# Shaping a nanobody interface with an SDR family oxidoreductase

Our target is an SDR family oxidoreductase from Gammaproteobacteria.

Target sequence: MDLNLGQSRAIVTGGSRGIGRAIVEGLTSEGCRVEYCARSLPATKPSGSASSTAVQGTAVDLEDSGSTLEWLERAINRLGGLDILVLNASAMAAGNTEEAWGTNYRLEIAALTRIVDAAGPHLLKTARERGDAAIVVIGSTSAASSRKRDAYGATKAALAHVAKGLSHELAAGGVRVNMVSPGPTYFPGGIWAQLEADDPEYVRTKAGEIPLGRMATPEEIANVVVFLCSRRARFVIGANITVDGGRSDRV

Starting nanobody, numbered sequentially along its chain: EVQLVESGGGLVQPGGSLRLSCAASRFLSLYDYTYWVRQAPGKGLEWVSEIEADTGTIKYPDSVKGRFTISRDNAKNTLYLQMNSLRPEDTAVYYCAAFNEDGAGDYSPNLYYRGQGTLVTVSS

Backbone model:
């Protein structure tokens, strides 16, 4: 299947490692030009293309509205427009302190709102001119169940509500909005890799609880995201696709 | 960031009991998993009990099932391990740990924590 992404221009928030990095690599391997941001830039450039101009990374503090909007404007200008916006930055602030709630809100909801408000006109313009534009929001299976009182799960539930609302708001203008909700995903430097270094038997036990018998790779999550970014998904809006190896038993 | 401090270790005769405590600086109930792991002399880490926060599900490996009981006091923010019918092979340094499975994105800190441990010696 040809995804026809060779002329597409994409922005990915949180693109330096894990799922976000795999999304950048997947999009560039399909021929996209990608701008990504991260809190700090990785030692090795995330790219699925040999072209040195296929990907550009910028260190951005997404809690700072001024620098976020400045970066976004410059990134869209360098791209010459915008076809794809992937929202993957996550605070992961654990606990239930006022600070944890605030941090999750600022990085998940407030930053998303600022980015969508600023990028939305560009996506709408592209949809008018090229016939499609897409937003993909990275959620979490935690959003679908109240596992405990915490800021992370509640914020991901709010994010799902916002993504659905955006899908309805932007549909008439030809901009599609969808969510991908990953389950446990294994990558170097991730929580499961760190636990495995200390306690490999515990990690094997947790992987065995997943019906497919293992954790996802970041590439397996990214493949779904890249498909949703493409015109092959042009009738898909308002979806929340779970990619968790069957771990969740919710319908 | 949470700090975890284990206590209650010591010397006990075979067949005896001990209760370990793990005091946390932040609510343990807000992590996806809280658990006990041990390290016997010359061996790797072995998990011995776990509580999953959202379901309250408790799990034990066969090596301790029926002898060890994990519990948590959310008001005191403390994880406990009640160890009964202790055997010489239960001799180890015992650690408590907490983590969230949705860890380590570009904008999130690592959310895996383990304490410094408390020594349990089971011998005549």
């Amino acid at each position: 299947m040809d995804l026809n992404l060779g002329q597409s221009r994409a922005i990915v928030t949180g693109g330096s490692r894990g799922i976000g990095r795999a999304i950048v690599e997947g999009l560039t391997s399909e021929g996209c030009r990608v701008e990504y941001c991260a809190r700090s830039l990785p030692a090795t450039k995330p790219s699925g293309s040999a072209s040195s101009t296929a990907v550009q990374g910028t260190a951005v503090d997404l809690e700072d509205s001024g620098s976020t909007l400045e970066w976004l404007e410059r990134a869209i200008n360098r791209l010459g427009g915008l076809d794809i916006l992937v929202l993957n930055a996550s605070a992961m602030a654990a606990g239930n302190t006022e600070e944890a709630w605030g941090t999750n809100y600022r990085l998940e909801i407030a930053a998303l709102t600022r980015i969508v408000d600023a990028a939305g006109p560009h996506l709408l313009k592209t949809a008018r001119e090229r016939g499609d534009a897409a937003i993909v929001v990275i959620g979490s299976t935690s959003a679908a169940s109240s596992r405990k009182r915490d800021a992370y799960g509640a914020t991901k539930a709010a994010l799902a509500h916002v993504a659905k609302g955006l899908s309805h708001e932007l549909a008439a203008g030809g901009v599609r909005v969808n969510m991908v909700s990953p389950g446990p995903t294994y990558f170097p430097g991730g929580i499961w890799a760190q636990l495995e270094a200390d306690d490999p038997e515990y990690v094997r036990t947790k992987a065995g609880e997943i019906p497919l018998g293992r954790m996802a790779t970041p590439e397996e999550i990214a493949n779904v995201v890249v498909f949703l970014c493409s015109r092959r998904a042009r009738f898909v809006i308002g979806a929340n696709i779970t990619v968790d190896g069957g771990r969740s038993d919710r319908v | 960031e949470v700090q975890l401090v284990e206590s209650g270790g010591g010397l006990v005769q075979p067949g005896g009991s001990l209760r370990l405590s793990c005091a946390a600086s932040r609510f343990l109930s807000l992590y996806d998993y809280t658990y006990w792991v041990r390290q016997a002399p010359g061996k790797g880490l072995e998990w011995v009990s776990e509580i999953e926060a959202d379901t309250g599900t408790i799990k034990y490996p066969d090596s301790v099932k029926g002898r060890f009981t994990i519990s948590r006091d959310n008001a005191k923010n403390t994880l406990y391990l009640q160890m009964n019918s202790l055997r010489p092979e239960d001799t180890a340094v015992y650690y408590c740990a907490a983590f969230n499975e949705d860890g380590a994105g570009d904008y999130s800190p690592n959310l895996y924590y383990r304490g410094q441990g408390t020594l349990v010696t089971v011998s005549s």

Every structure here is computed, and every verdict on binding is a prediction drawn from scoring a modeled interface, not a measurement.

## CDR2, CDR3 and the target's loops

We begin with two replacements in the binder's CDR3, D102Y and L111W, and the variant comes out behind in the prediction. In the starting design, D102 hydrogen-bonds to the target's S140 and S142, while L111 rests on the target's M92 and A94. With two large aromatics there, the model cannot place the binder reliably. Crowding is plausible, but we can't assign it to either position. The start remains our template, the design we build on.

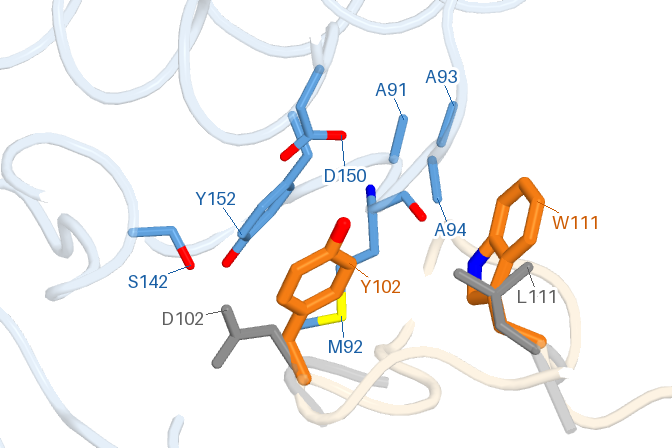
D102Y and L111W near target M92, A94, S142 and Y152, with old side chains gray, new ones orange and target residues blue. Each close-up shows one of several predicted models, with close polar atoms joined by dashes; the description keeps to bonds found in a majority of the models.

Now take A53S, in CDR2, which is far superior by the score. The alanine lies against the target's K148, whereas the serine has no steady partner in this model. Elsewhere, the binder's W47 gains a backbone hydrogen bond to target D199, and its N110 gains contact with target G190. The binder may settle differently, though the local contacts don't explain so large a gain. S53 joins the template.

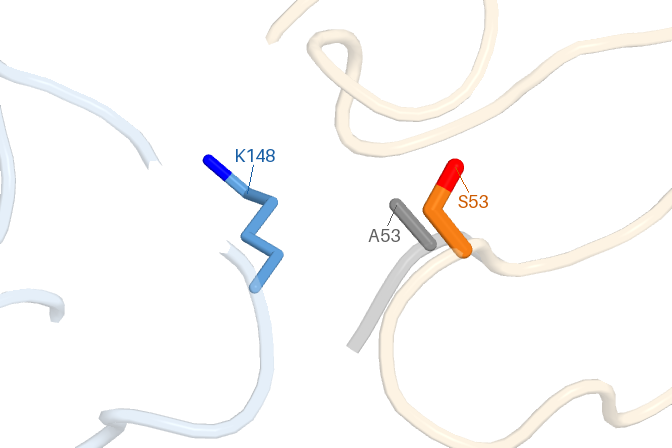
A53S beside the target's K148.

With N110G, in CDR3, we expect a much weaker binder. The asparagine hydrogen-bonds to the target's backbone at G189, G190 and I191, where a loop runs into a helix, and also to Q194. An amide suits such a spot because it both donates and accepts hydrogen bonds. Glycine has no side chain to do either, and no dependable binding position emerges. We keep N110.

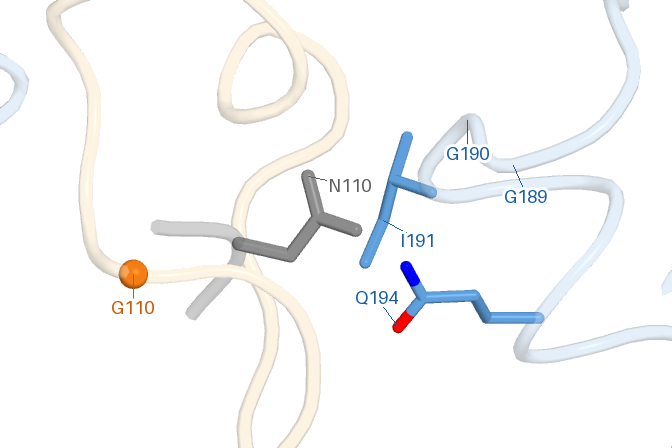
N110G with target G189, G190, I191 and Q194.

Pairing D54Y in CDR2 with D102T in CDR3 puts the variant far behind in the prediction. The template's D54 hydrogen-bonds to target S145 and the backbone of K148, and its D102 to target S140 and S142. Exchanging these carboxylates for a bulky ring and a branched alcohol leaves the docking uncertain. Either could be responsible, and we take neither forward.

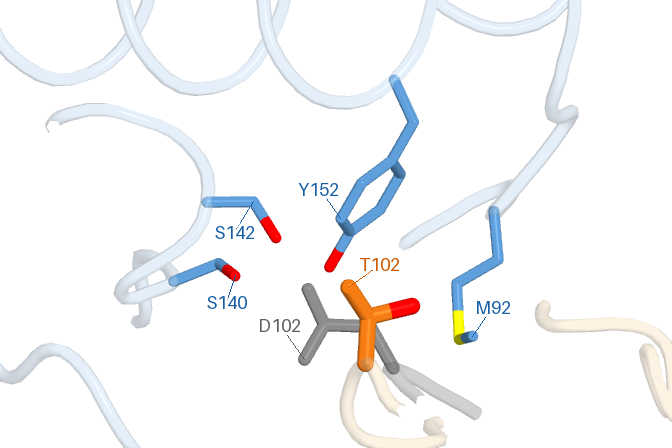
D102T among target M92, S140, S142 and Y152.

## Around the target's 90–96 stretch, and over to CDR2

Next come L30S in CDR1 and A104G in CDR3, and this variant comes out ahead in the prediction. Like the leucine, S30 sits against the target's G95, but it adds a hydrogen bond to N96. Binder position 104 only grazes target R17 as alanine, and as glycine also brushes F187, G189 and G190. The binder's D102 picks up a hydrogen bond to target Y152 as well. New polar contacts or a more flexible loop may help, but we can't separate the two replacements. Both enter the template.

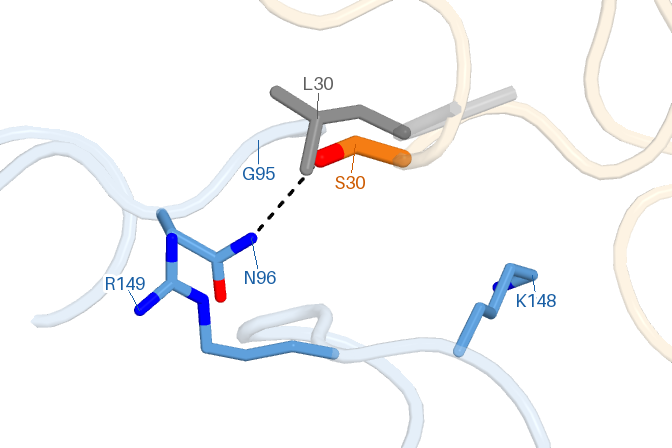
L30S near target G95, N96, K148 and R149.

What about S30H in CDR1 with F99D in CDR3? That variant is far inferior by the score and has no trustworthy pose. F99 normally nestles among the target's helical residues I191, W192, L195 and Y202. Burying a charge in that hydrophobic patch should be costly, although the histidine may also disturb the bond to target N96. The template stands.

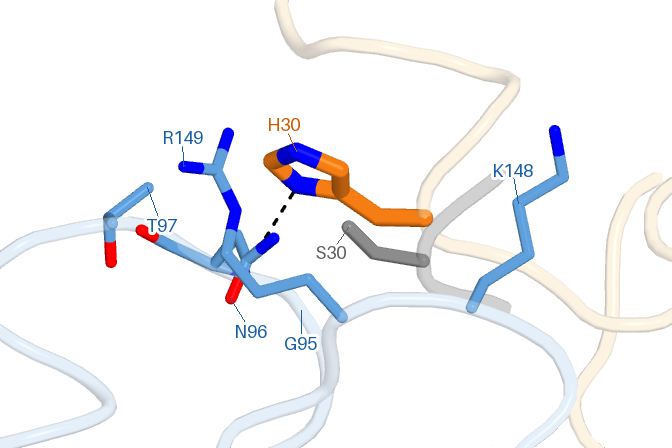
S30H alongside target G95, N96 and T97.

N100P with S108G, both in CDR3, is expected to give a much weaker binder. Both original residues lean on the target's M92, and S108 also pairs backbone to backbone with target S90. Proline restricts a backbone and glycine loosens it, so the loop may lose the shape these contacts need. The model finds no convincing arrangement, and we drop the pair.

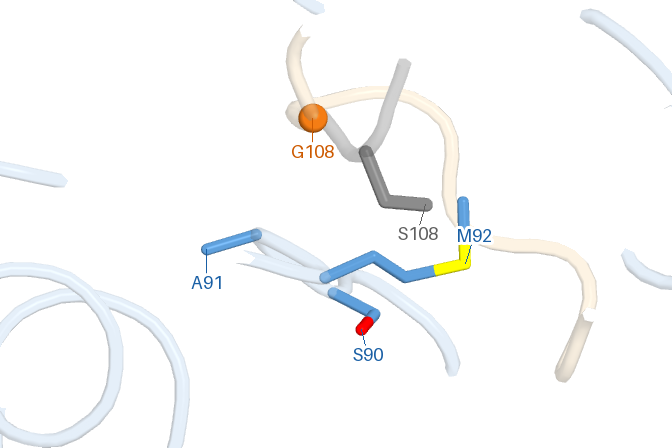
S108G against target S90, A91 and M92.

G56D, in CDR2, comes out about level in the prediction. Neither glycine nor aspartate holds a lasting contact with the target, which probably explains why the added charge matters so little. The template retains G56.

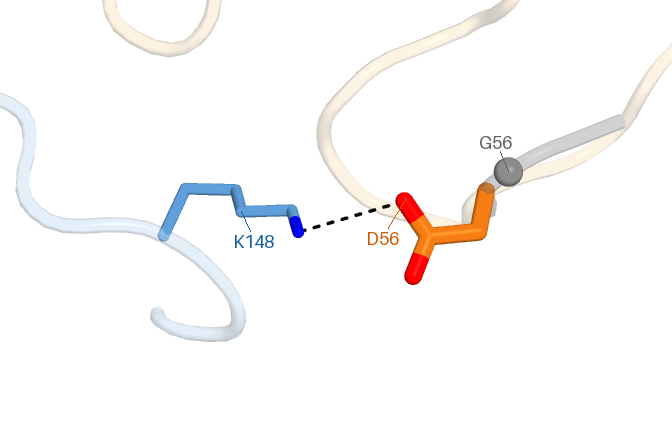
G56D shown with the target's K148.

## The pocket at target A38 and the helix at target K206

Y107S, in CDR3, falls far behind in the prediction. The tyrosine fills a pocket lined by the target's G14, C37, A38, R39, L62, A89 and L107, and hydrogen-bonds to the backbone of A38, R39 and V60. With serine, the binder adopts a different pose, and this position lands on target G183 and P184. A hydroxyl alone seems insufficient without the ring's bulk and reach. Y107 stays.

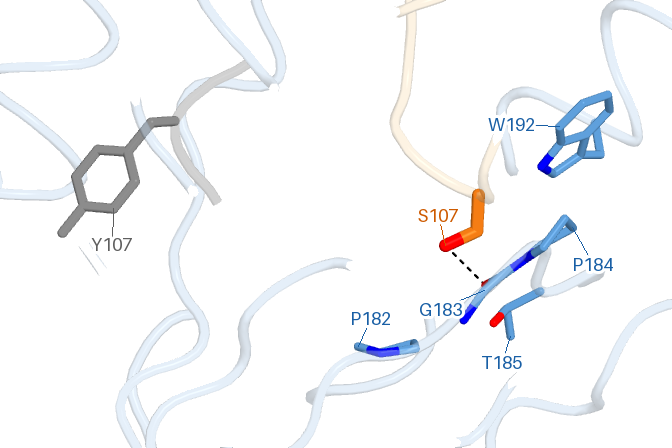
Y107S near target G183 and P184, with the old binder laid onto the new pose.

Turn to CDR1, where Y33R is far inferior by the score. The tyrosine lies along the target's K206 and hydrogen-bonds to R247. Both are positively charged, so an arginine may well be repelled. In the model the pose shifts, and R33 instead meets target Y202 and forms a salt bridge with D199, while the binder's W47 loses its hold on that same Y202. Notice that a new salt bridge need not mean a better interface. We keep the tyrosine.

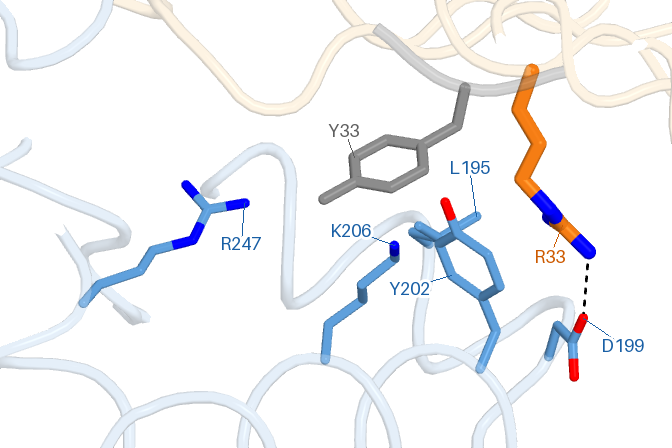
Y33R with target D199, Y202, K206 and R247.

Now try the opposite charge, Y33E, together with P109V in CDR3. This is expected to be a much weaker binder. Glutamate might seem to suit the target's K206 and R247, yet the model settles on no clear placement. P109 only skims target M92, but it may brace the loop. The cause could be the missing aromatic ring, the missing proline or both, and the template is unchanged.

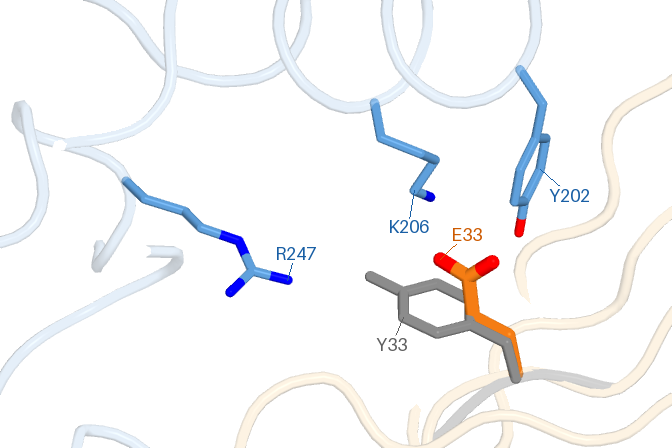
Y33E near target Y202, K206 and R247, with the variant laid onto the earlier design's pose.

G103Y and D106T, both in CDR3, together come out far behind in the prediction. D106 hydrogen-bonds to the target's S16 and to the backbone of G15 and S16, a glycine-rich loop of the kind that often cradles a negative group. Threonine lacks that charge. Meanwhile G103, in light contact with target M92 and F187, may have no room for a ring. With the pose unresolved, both explanations remain guesses, and we discard the variant.

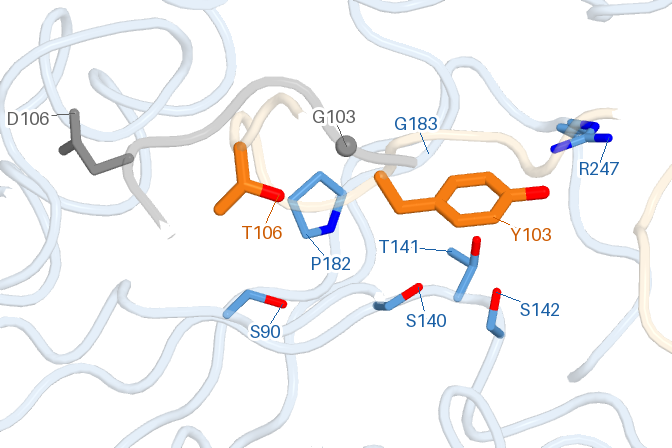
D106T and G103Y with target S90, S140, S142 and R247, the variant laid onto the earlier design's pose.

## The CDRs across the target's loops and helices

Combine Y31F in CDR1 with D102G in CDR3, and the variant is superior by the score. Y31 rests on the target's A94, whereas F31 just brushes K148. G102 gives up the aspartate's hydrogen bonds to target S140 and Y152 and only grazes M92 and I191, while the binder's S108 gains packing against target S90. These contacts don't readily explain the gain. Perhaps burying the carboxylate costs more than its bonds repay, but neither replacement is tested alone. Both go into the template.

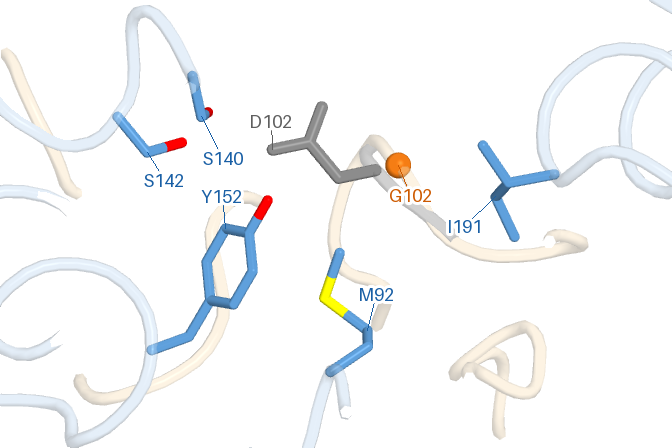
D102G among target M92, S140, Y152 and I191.

E50N in CDR2 with N110Y in CDR3 is far inferior by the score. E50 forms a salt bridge with the target's K206 and hydrogen-bonds to Y202, while N50 finds no stable partner. The binder takes a different pose, with Y110 away from target G189–I191, resting on A94 and bonding to D150. Two polar anchors disappear together, which probably accounts for the drop. We keep both originals.

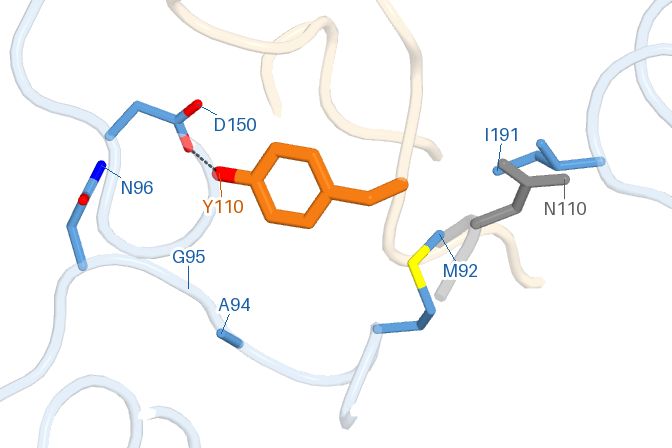
N110Y with target A94, D150 and I191, the old binder laid onto the new pose.

For K59R in CDR2 plus D106L in CDR3, we expect a much weaker binder. K59 makes a salt bridge with the target's E209, which arginine could in principle preserve. A leucine side chain, however, cannot reproduce the hydrogen bonds of D106 to target G15 and S16. That makes it the likelier culprit, though no reliable pose is available to check. Neither replacement is retained.

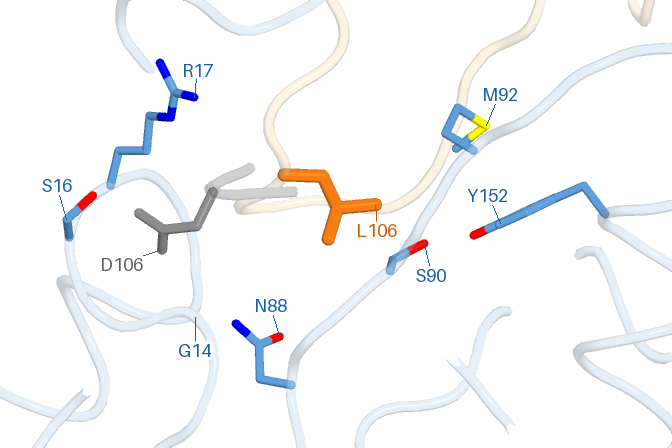
D106L near target G14, S16 and R17, with the variant laid onto the earlier design's pose.

F31P, in CDR1, comes out behind in the prediction. Both residues make only glancing contact with the target's K148, so the differences lie elsewhere. The binder's D32 loses packing on that lysine, its G105 loses a backbone hydrogen bond to target R17, and its S108 trades packing on target S90 for a hydrogen bond. Proline may reshape CDR1 enough to nudge CDR3. F31 stays.

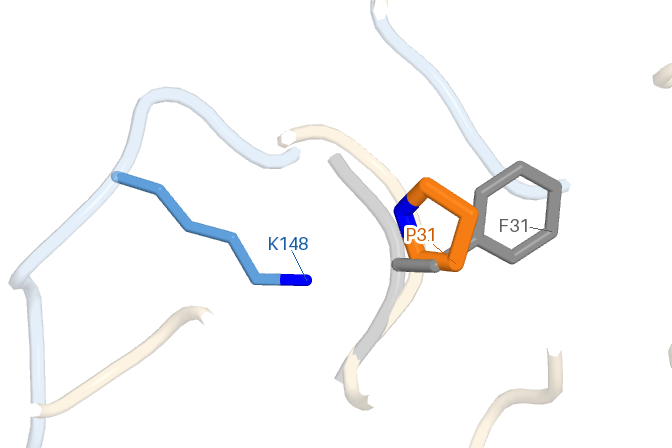
F31P next to the target's K148.

## The whole interface

The best design of the series carries L30S, Y31F, A53S, D102G and A104G. Its interface is modeled with confidence, and it is expected to be a much stronger binder than the start.

Final sequence: EVQLVESGGGLVQPGGSLRLSCAASRFLSSFDYTYWVRQAPGKGLEWVSEIESDTGTIKYPDSVKGRFTISRDNAKNTLYLQMNSLRPEDTAVYYCAAFNEGGGGDYSPNLYYRGQGTLVTVSS

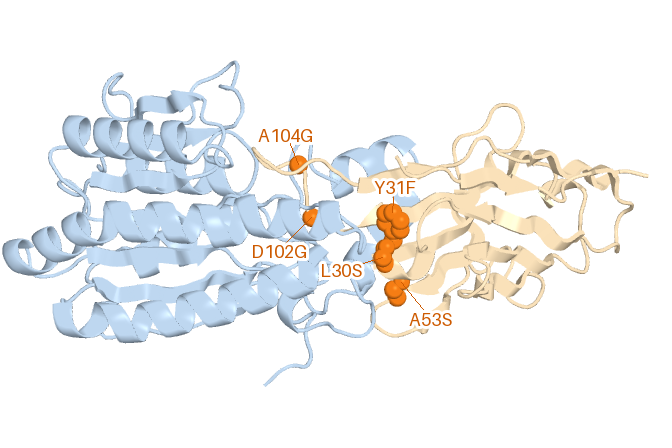
The final complex, with the target pale blue, the binder pale orange and the side chains that differ from the start as orange spheres.

So what does this target want? The single replacements speak most clearly. On the binder, the predictions favor tyrosine at 107 to fill the pocket and bond to its backbone, asparagine at 110 to hold the target's G189–I191 turn, and tyrosine at 33 against the target's K206 and R247. They also strongly favor serine over alanine at 53, for reasons the contacts leave open.

Paired replacements give softer evidence. They point to a hydrophobic ring at binder position 99 for the helical patch, aspartate at 106 for the glycine-rich loop, glutamate at 50 facing target K206, and serine at 108 alongside target S90. Small residues at 30, 102 and 104 all belong to favored combinations.

The predictions argue against a positive charge at binder position 33, shrinking 107 or 110, and proline at 31. More tentatively, they discourage a charge at 99, losing the carboxylate at 106, and bulky aromatics at 102 or 103. Overall, they favor keeping the aromatic and polar anchors intact and making modest changes around them.